Designing an antibody against a TusA family sulfurtransferase

How does an antibody grip a surface that is both greasy and charged? This site on a bacterial TusA family sulfurtransferase sets proline, methionine and leucines beside a cluster of lysines. A binder must cover the hydrocarbon while leaving the charges with partners or water. All structures and binding outcomes here are computational estimates, and none has been measured.

Target sequence: MDLTNINPEQLLNTCGLTCPMPLLKTKKFLKGMKEGQILEIHGNDPGSKNDIPAWGNKNGNEFLGMSDIDDGVTRYFIKKG

Starting antibody: VH: QVQLQQSGAELVRPGTSVKISCKASGYYNTEPFSGWVKQRPGHGLEWIGDITDQSHYGNYNEKFKGKATLTADTSSSTAYMQLSSLTSEDSAVYFCATEWALDVYWGQGTTLTVSS VL: DIQMTQSSSSFSVSLGDRTTITCKASEDALKLVAWFQQKPGNAPRLLISGAKWWSTGVPSRFSGSGSGKDYTLSITSLQTEDVATYYCQQQYVELETFGGGTKLEIK

Predicted structure:
């Protein structure tokens, strides 16, 4: 998965929240985005590593990938369908 | 604290249209979100759809596509729902609701009566 | 679509008792389940989101739990102001459907 070619339009920080709240915020934020826009999500909840990818292809959306960065933070990328 | 005020009760004839308003006050957020719920007497809650000011088209329950049209006016902090081609089955209380900071705030409800 | 089933339409309970309201999803809702309280003549009020997280100002005698397809709302030490109809709602996928409601009555 090549995350270096992704240019997200929006960033959502969910650090400090635990399952399922990072996914809930992601879902609600994505509702307000336009088709084709990419949302970058940051979170430090281990349970979200399963939840966000599982949801990310629902409702016409496309989960583009994820990667770990410093301090236990994971980035997730979802394209609005 | 967020408060939602809906327009007043409507008594209308079948086949007409009605537009219900939902005005928000107390927002500290520039991204309002408004969802709409139908409740007929003796029935539960039924989700109609929702809209934000970042979207010109709402997310609709398929049952209400063609029946309901949701719009939002950020400058007046007001959301609208238009119901078209009214029948007696559209007689219900309609609620607007908004989500802010993981809480949900509801309007007081608007009673719609569709009568011959 | 995910259908939400509240198997009991009403309960009769005594003041001070504990009661549990259940909601079953037709598919895994990944804990994105909310609970609402509605008293006659009023709009619904959010009690619980994310299966177990309290909304602002909700008394601690309310608690939520569940995962997968099975979710519960518990009320301990029942008070008179808790007489209401309770609805679950799945928020995982569109359509964000409600359960049919469970009316709580005093014996």
């Amino acid at each position: 998965m090549d995350l270096t070619n992704i240019n997200p339009e929006q960033l959502l920080n969910t650090c400090g929240l635990t399952c399922p709240m990072p996914l809930l915020k992601t879902k609600k934020f994505l509702k307000g985005m336009k088709e084709g826009q990419i949302l970058e999500i940051h979170g430090n909840d281990p349970g979200s590593k399963n939840d966000i990818p599982a949801w990310g292809n629902k409702n016409g959306n496309e989960f583009l990938g994820m990667s770990d960065i410093d301090d236990g933070v994971t980035r997730y990328f979802i394209k609005k369908g | 604290q967020v408060q939602l005020q809906q327009s007043g009760a409507e008594l209308v004839r079948p086949g007409t249209s009605v537009k219900i308003s939902c005005k928000a006050s107390g927002y500290y957020n520039t991204e309002p979100f408004s969802g709409w719920v139908k409740q007929r007497p003796g029935h539960g809650l039924e989700w109609i759809g929702d809209i934000t000011d970042q979207s010109h088209y709402g997310n609709y329950n398929e049952k209400f596509k063609g029946k309901a049209t949701l719009t939002a006016d950020t400058s007046s902090s007001t959301a609208y729902m238009q119901l078209s081609s009214l029948t007696s089955e559209d007689s219900a209380v309609y609620f607007c609701a908004t989500e802010w900071a993981l809480d949900v705030y509801w309007g007081q409800g608007t009673t719609l009566t569709v009568s011959s | 679509d995910i259908q939400m089933t509240q198997s009991s339409s009403s309960f009769s309970v005594s003041l001070g008792d504990r009661t549990t309201i259940t909601c079953k999803a037709s598919e895994d809702a990944l804990k994105l389940v909310a609970w609402f309280q509605q008293k006659p003549g009023n709009a619904p009020r959010l009690l619980i989101s994310g299966a177990k997280w309290w909304s602002t100002g909700v008394p601690s005698r309310f608690s939520g739990s569940g995962s997968g397809k099975d979710y519960t709302l518990s009320i301990t030490s029942l008070q008179t102001e808790d007489v209401a109809t309770y609805y679950c709602q799945q928020q995982y996928v569109e359509l964000e459907t409600f359960g049919g409601g469970t009316k709580l009555e005093i014996k």

Numbering is sequential along each chain. Each trial modifies the best design so far, called the reference, and is judged against it.

What happens with VL K31V + L32P + Y92G? The prediction puts it far behind, with no reliable pose. In the reference, VL Lys31 and Leu32 cover target Pro20, Leu32 also meets Leu23 and Leu24, and VL Tyr92 lies against target Trp55 and Lys58. Shrinking all three plausibly removes too much nonpolar contact.

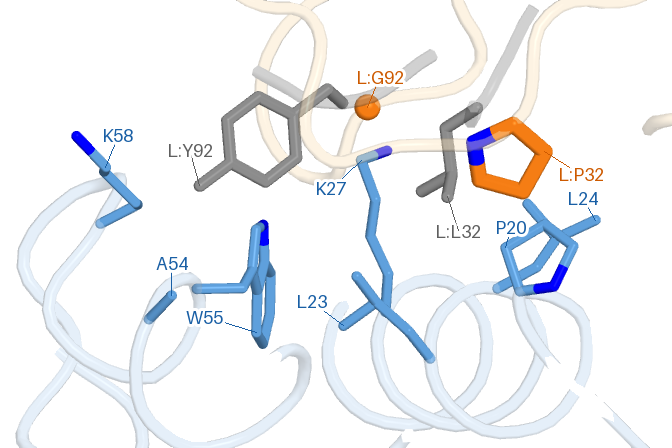
VL Y92G and L32P laid onto the reference pose near target Pro20, Leu23, Leu24 and Trp55, with old side chains gray, new ones orange and target residues blue. In every panel, a dashed line is a polar contact in that particular model; the description keeps to bonds found in a majority of the models.

How does VH F33G + D50E with VL G50S fare? It is predicted to be severely damaging. VH Glu50 keeps the salt bridge to target Lys31, and VL Ser50 only grazes the target, but VH Gly33 loses the ring's packing on that lysine. Uncovering the lysine's hydrocarbon stem may be the cost.

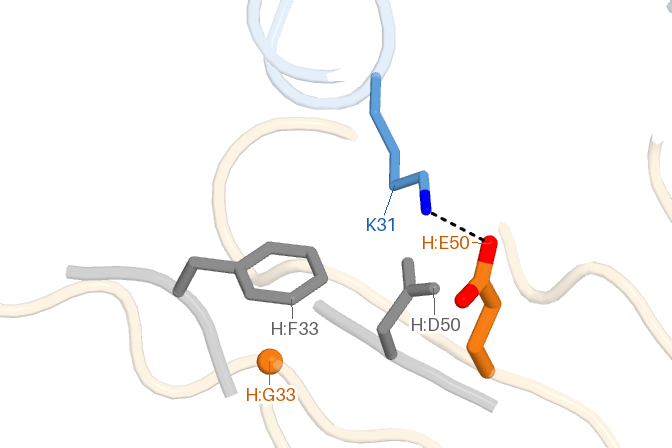
VH D50E and F33G beside target Lys31.

What about VH S55P with VL L30R + Y92F? This is expected to reduce affinity. VL Arg30 gains a salt bridge to target Asp51, Phe92 keeps the tyrosine's contacts, and VH Pro55 makes no lasting contact. However, VL Leu32 loses target Leu24 and VL Gln91 loses its backbone hydrogen bond to target Lys27. A new charge pair need not pay for losses elsewhere.

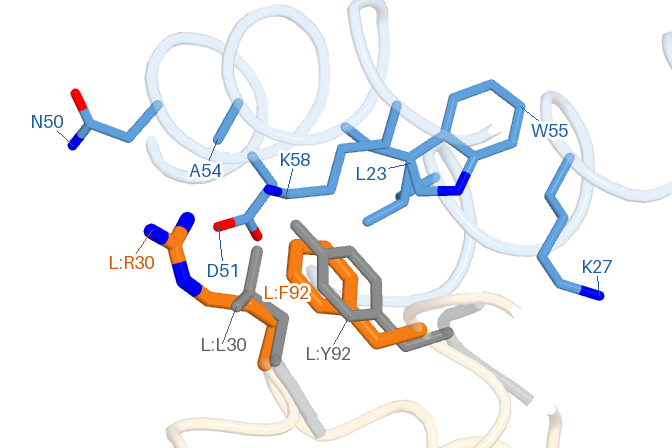
VL Y92F and L30R near target Asp51, Trp55 and Lys58.

Where does VL G50L + Y92G land? Far behind in the prediction, without a dependable pose. Leucine adds bulk near target Pro20, while glycine removes the ring from target Trp55. Both trials containing Y92G fare badly, which casts suspicion on it without isolating it.

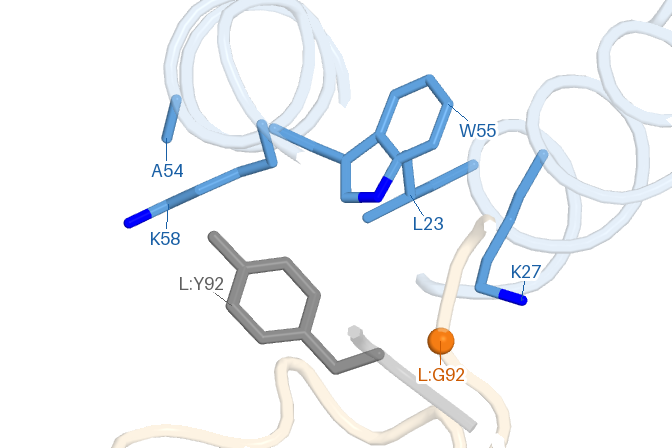
VL Y92G laid onto the reference pose near target Trp55 and Lys58.

What does VL L32W + G50P + E96D do? It is predicted to impair binding greatly, and no pose is trustworthy. Tryptophan and proline might crowd the area around target Pro20, or the shorter aspartate might miss target Lys27 and Lys31, with which VL Glu96 pairs.

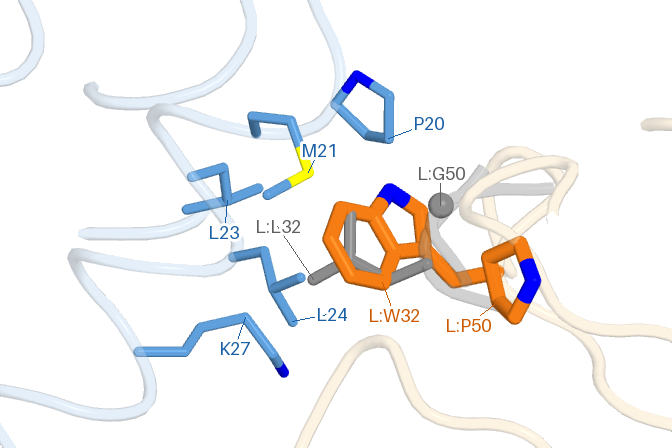
VL L32W and G50P near target Pro20, Leu23 and Leu24.

And VH E99Q? It is predicted to be harmless. The glutamate rests against target Lys28, whereas glutamine only brushes Lys28 and Lys31. Neither that packing nor the charge seems essential in this design, and the reference stays.

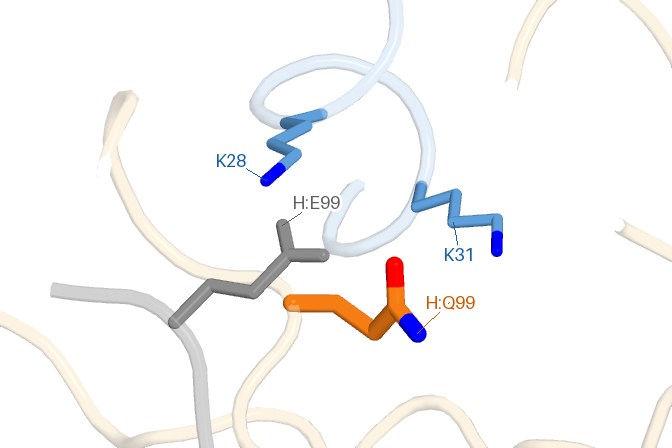
VH E99Q beside target Lys28 and Lys31.

How does VL L32F + G50L compare? It comes out level in the prediction and is not kept. Phe32 retains the leucine's contacts and adds target Lys27, while Leu50 settles on target Pro20. Meanwhile VL Lys31 loses Pro20 and VL Trp53 loses target Met21, so gains and losses may cancel. Leucine can evidently fit here, strengthening the case against Y92G.

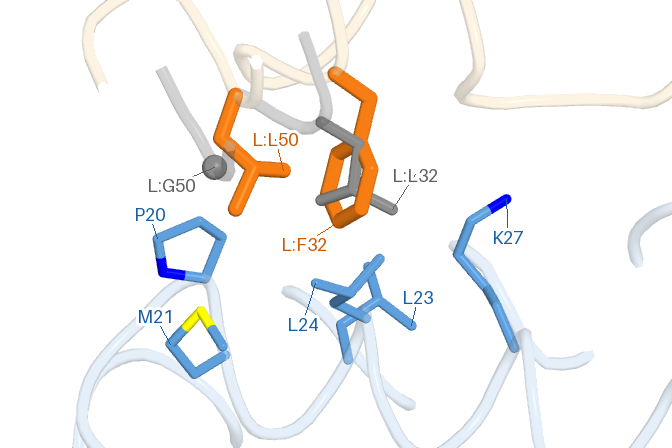
VL L32F and G50L near target Pro20, Met21 and Lys27.

What follows from VL L32S + V93T? The pair is predicted to be tolerated, without displacing the reference. Ser32 keeps only target Leu24, but the backbone of Thr93 gains a hydrogen bond to target Lys27, and VH Thr52 engages target Lys31. These additions may offset the lost packing.

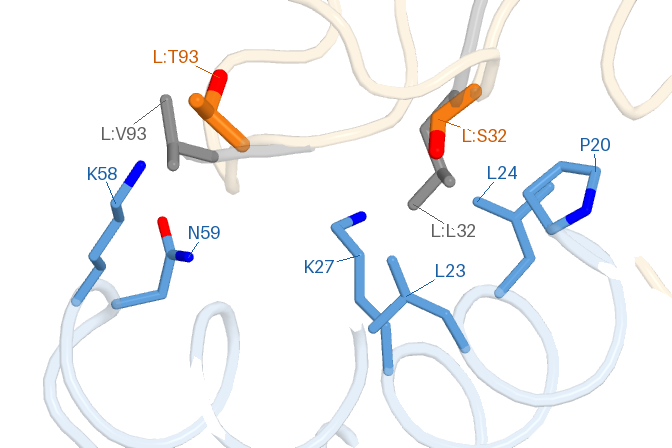
VL L32S and V93T near target Leu24 and Lys27.

What of VL Q91E + E94S? Predicted binding is about unchanged, and neither is kept. Glu91 adds packing on target Leu24, and Ser94 trades packing on target Asn59 for a backbone hydrogen bond. Against this, VH loses contacts, including the salt bridge from its Asp50 to target Lys31.

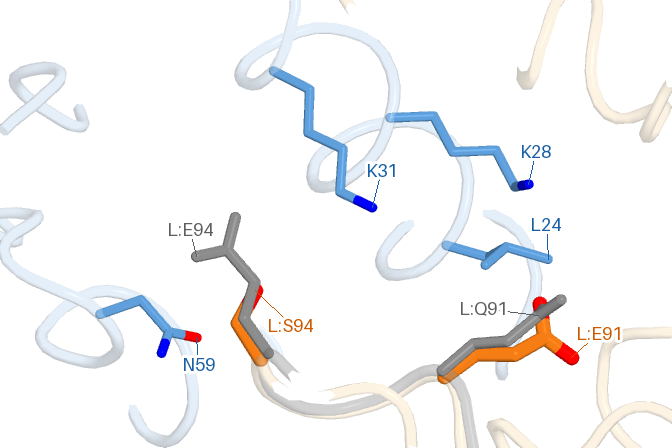
VL Q91E and E94S near target Leu24 and Asn59.

What does VL W53Y bring? It is expected to enhance affinity and becomes the reference. Tyrosine still packs on target Met21 and adds a hydrogen bond to Thr18, although VH Leu102 slips off that methionine. A ring tipped with a hydroxyl seems to suit this boundary between nonpolar and polar surface.

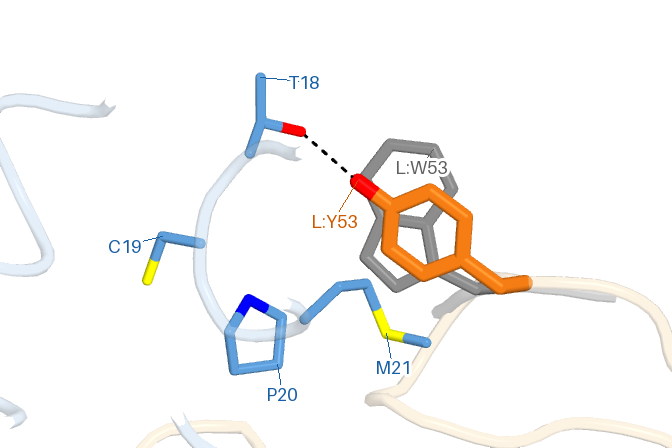
VL W53Y beside target Thr18 and Met21.

How does VL Y92F + V93S perform? It comes out ahead in the prediction, and both are carried forward. Phe92 stays on target Trp55 and Lys58, releases Leu23 and adds a backbone hydrogen bond to Asn59. Ser93 exchanges packing on target Lys58 for a backbone bond to Lys27, while VL Tyr53 gains target Cys19 and Pro20. Since Y92F also appeared in a losing trial, the benefit may depend on its companions.

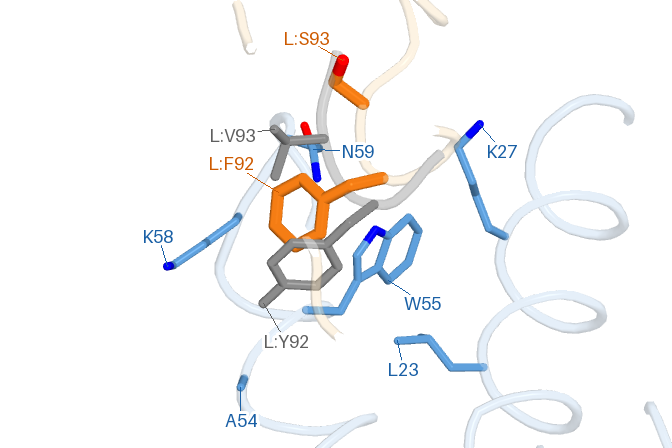
VL Y92F and V93S near target Lys27, Trp55 and Asn59.

And VL Q91I? This is predicted to be harmful. Isoleucine preserves the packing on target Leu24 and the backbone bond to Lys27, yet neighboring VL Ser93 loses its own bond to that lysine. The branched side chain may disturb the loop's shape.

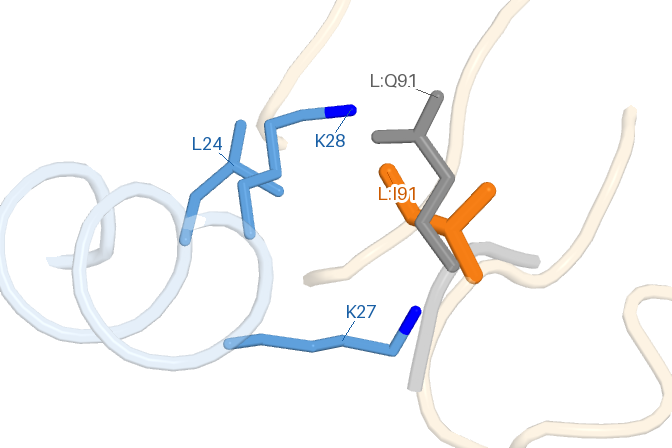
VL Q91I beside target Leu24 and Lys27.

What is the effect of VL K31M + L32V + S49T? It falls behind in the prediction. Met31 keeps target Pro20 and Thr49 gains packing on Met21, but Val32 no longer reaches Pro20, and VL Gln91 loses target Leu24. Thinner coverage could contribute, although the earlier tolerance of Ser32 warns against blaming size alone.

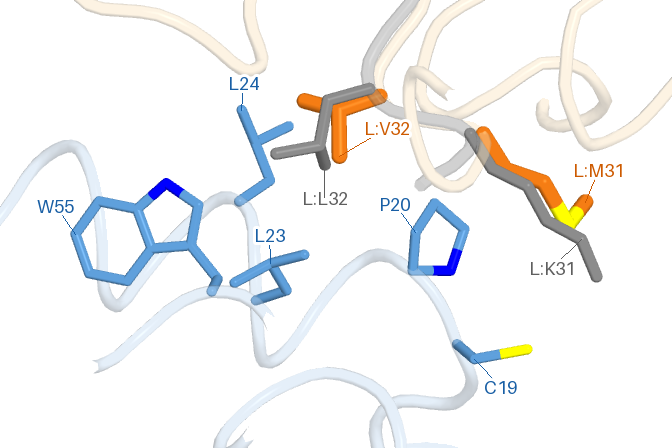
VL L32V and K31M near target Pro20, Leu23 and Leu24.

How about VL G50K + Y53D + E96N? It is predicted to be strongly damaging, leaving no credible pose. The replacements put charges beside target Pro20 and Met21, remove the tyrosine ring and neutralize a partner of target Lys27 and Lys31. Any of these could be responsible.

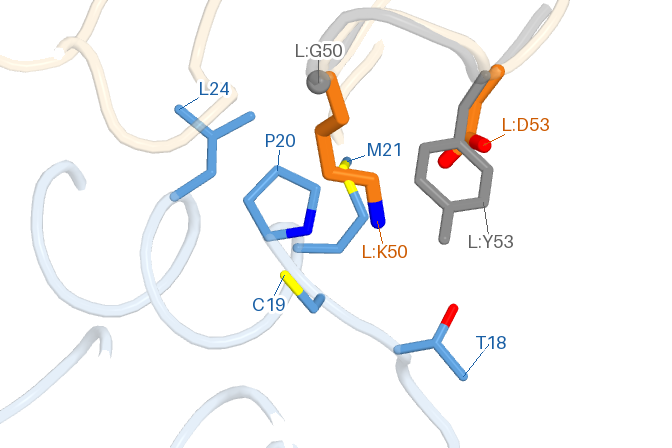
VL Y53D and G50K laid onto the reference pose near target Thr18, Pro20 and Met21.

What comes of VH F33W with VL Y53L? The combination is predicted to impair binding. VH Trp33 packs on target Lys31 as phenylalanine did. VL Leu53 keeps target Met21 but loses Pro20 and the hydrogen bonds to Thr18 and the Cys19 backbone, suggesting that nonpolar contact alone is insufficient there.

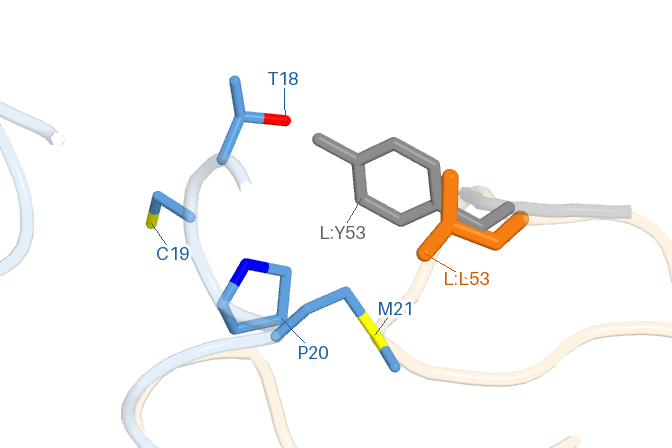
VL Y53L near target Thr18, Cys19, Pro20 and Met21.

Where does VL K31W + E96W stand? It is expected to reduce affinity sharply, and its pose is uncertain. One bulky ring replaces the lysine on target Pro20, and another removes the acid paired with target Lys27 and Lys31. Every trial altering VL Glu96 has fared very badly, though always with other replacements.

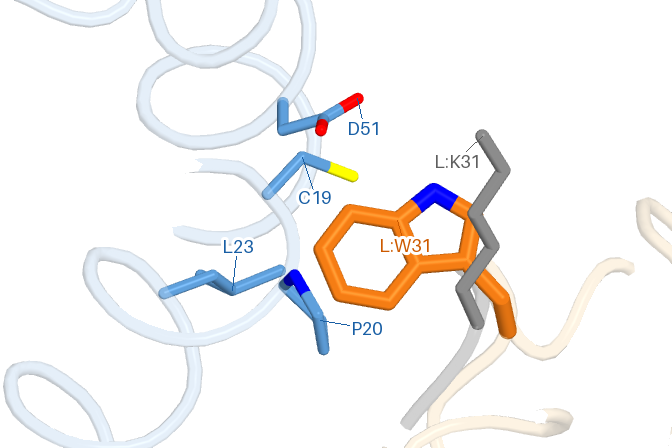
VL K31W near target Pro20 and Leu23.

What happens with VL S49D + G50F? It comes out well behind in the prediction, with no convincing pose. The original small residues only skim target Pro20, Met21 and Leu24. Burying an acid or fitting a ring there may be costly, but no contacts are available to tell.

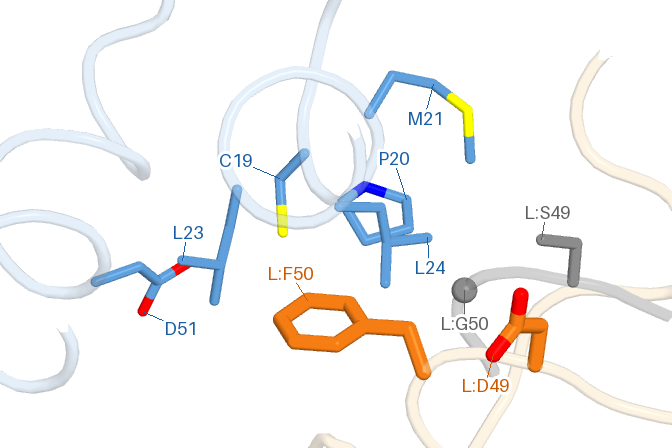
VL G50F and S49D near target Pro20, Met21 and Leu24.

How does VH F33Q + L102F with VL E94T turn out? It is predicted to be advantageous, and all three are kept. Where VH Leu102 had no stable contact, phenylalanine spans target Leu17, Met21, Leu24 and Lys25. VH Gln33 still packs on target Lys31 and adds a hydrogen bond to the Lys28 backbone, while the backbone of VL Thr94 bonds to target Asn59. VH Ser55 and Tyr57 also engage target Gly32 through Lys34. The credit cannot be divided among the replacements.

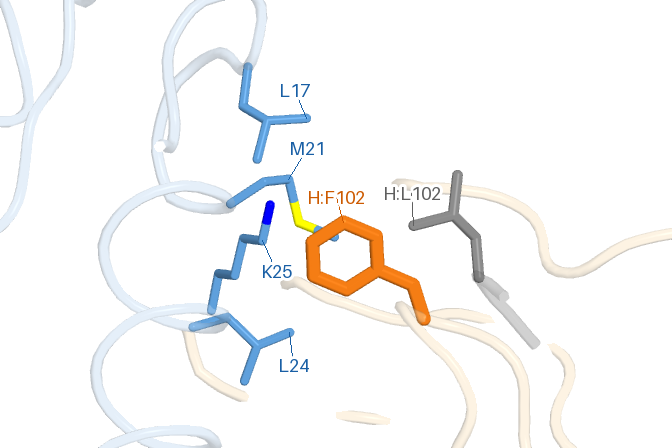
VH L102F beside target Leu17, Met21, Leu24 and Lys25.

The best design overall combines VH F33Q + L102F with VL W53Y + Y92F + V93S + E94T. It is far ahead of the start in the prediction, with a confidently modelled interface.

Final antibody: VH: QVQLQQSGAELVRPGTSVKISCKASGYYNTEPQSGWVKQRPGHGLEWIGDITDQSHYGNYNEKFKGKATLTADTSSSTAYMQLSSLTSEDSAVYFCATEWAFDVYWGQGTTLTVSS VL: DIQMTQSSSSFSVSLGDRTTITCKASEDALKLVAWFQQKPGNAPRLLISGAKYWSTGVPSRFSGSGSGKDYTLSITSLQTEDVATYYCQQQFSTLETFGGGTKLEIK

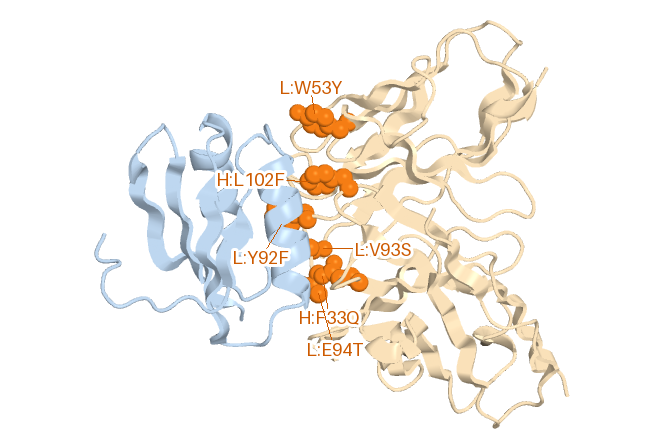
The whole final complex, with the target pale blue, the binder pale orange and side chains differing from the start as orange spheres.

So what does this target want? The predictions favor nonpolar cover over its stretch from Leu17 to Leu24, supplied by VH Phe102 and VL Leu32, although the latter position shows some latitude. At the edge they favor VL Tyr53, offering both a ring and hydrogen bonds, the only gain traced to a single replacement. Target Trp55 and Lys58 appear to want an aromatic residue at VL 92.

For target Lys27 and Lys31, the favored arrangement keeps the acids VL Glu96 and VH Asp50, with VH Gln33 along the stem of Lys31. VL Gln91 and the small polar Ser93 and Thr94 accompany backbone bonds to target Lys27 and Asn59. The predictions discourage isoleucine at VL 91 and, less conclusively because the replacements came in groups, glycine at VL 92 or VH 33, altering VL Glu96, and new charges beside target Pro20 and Met21.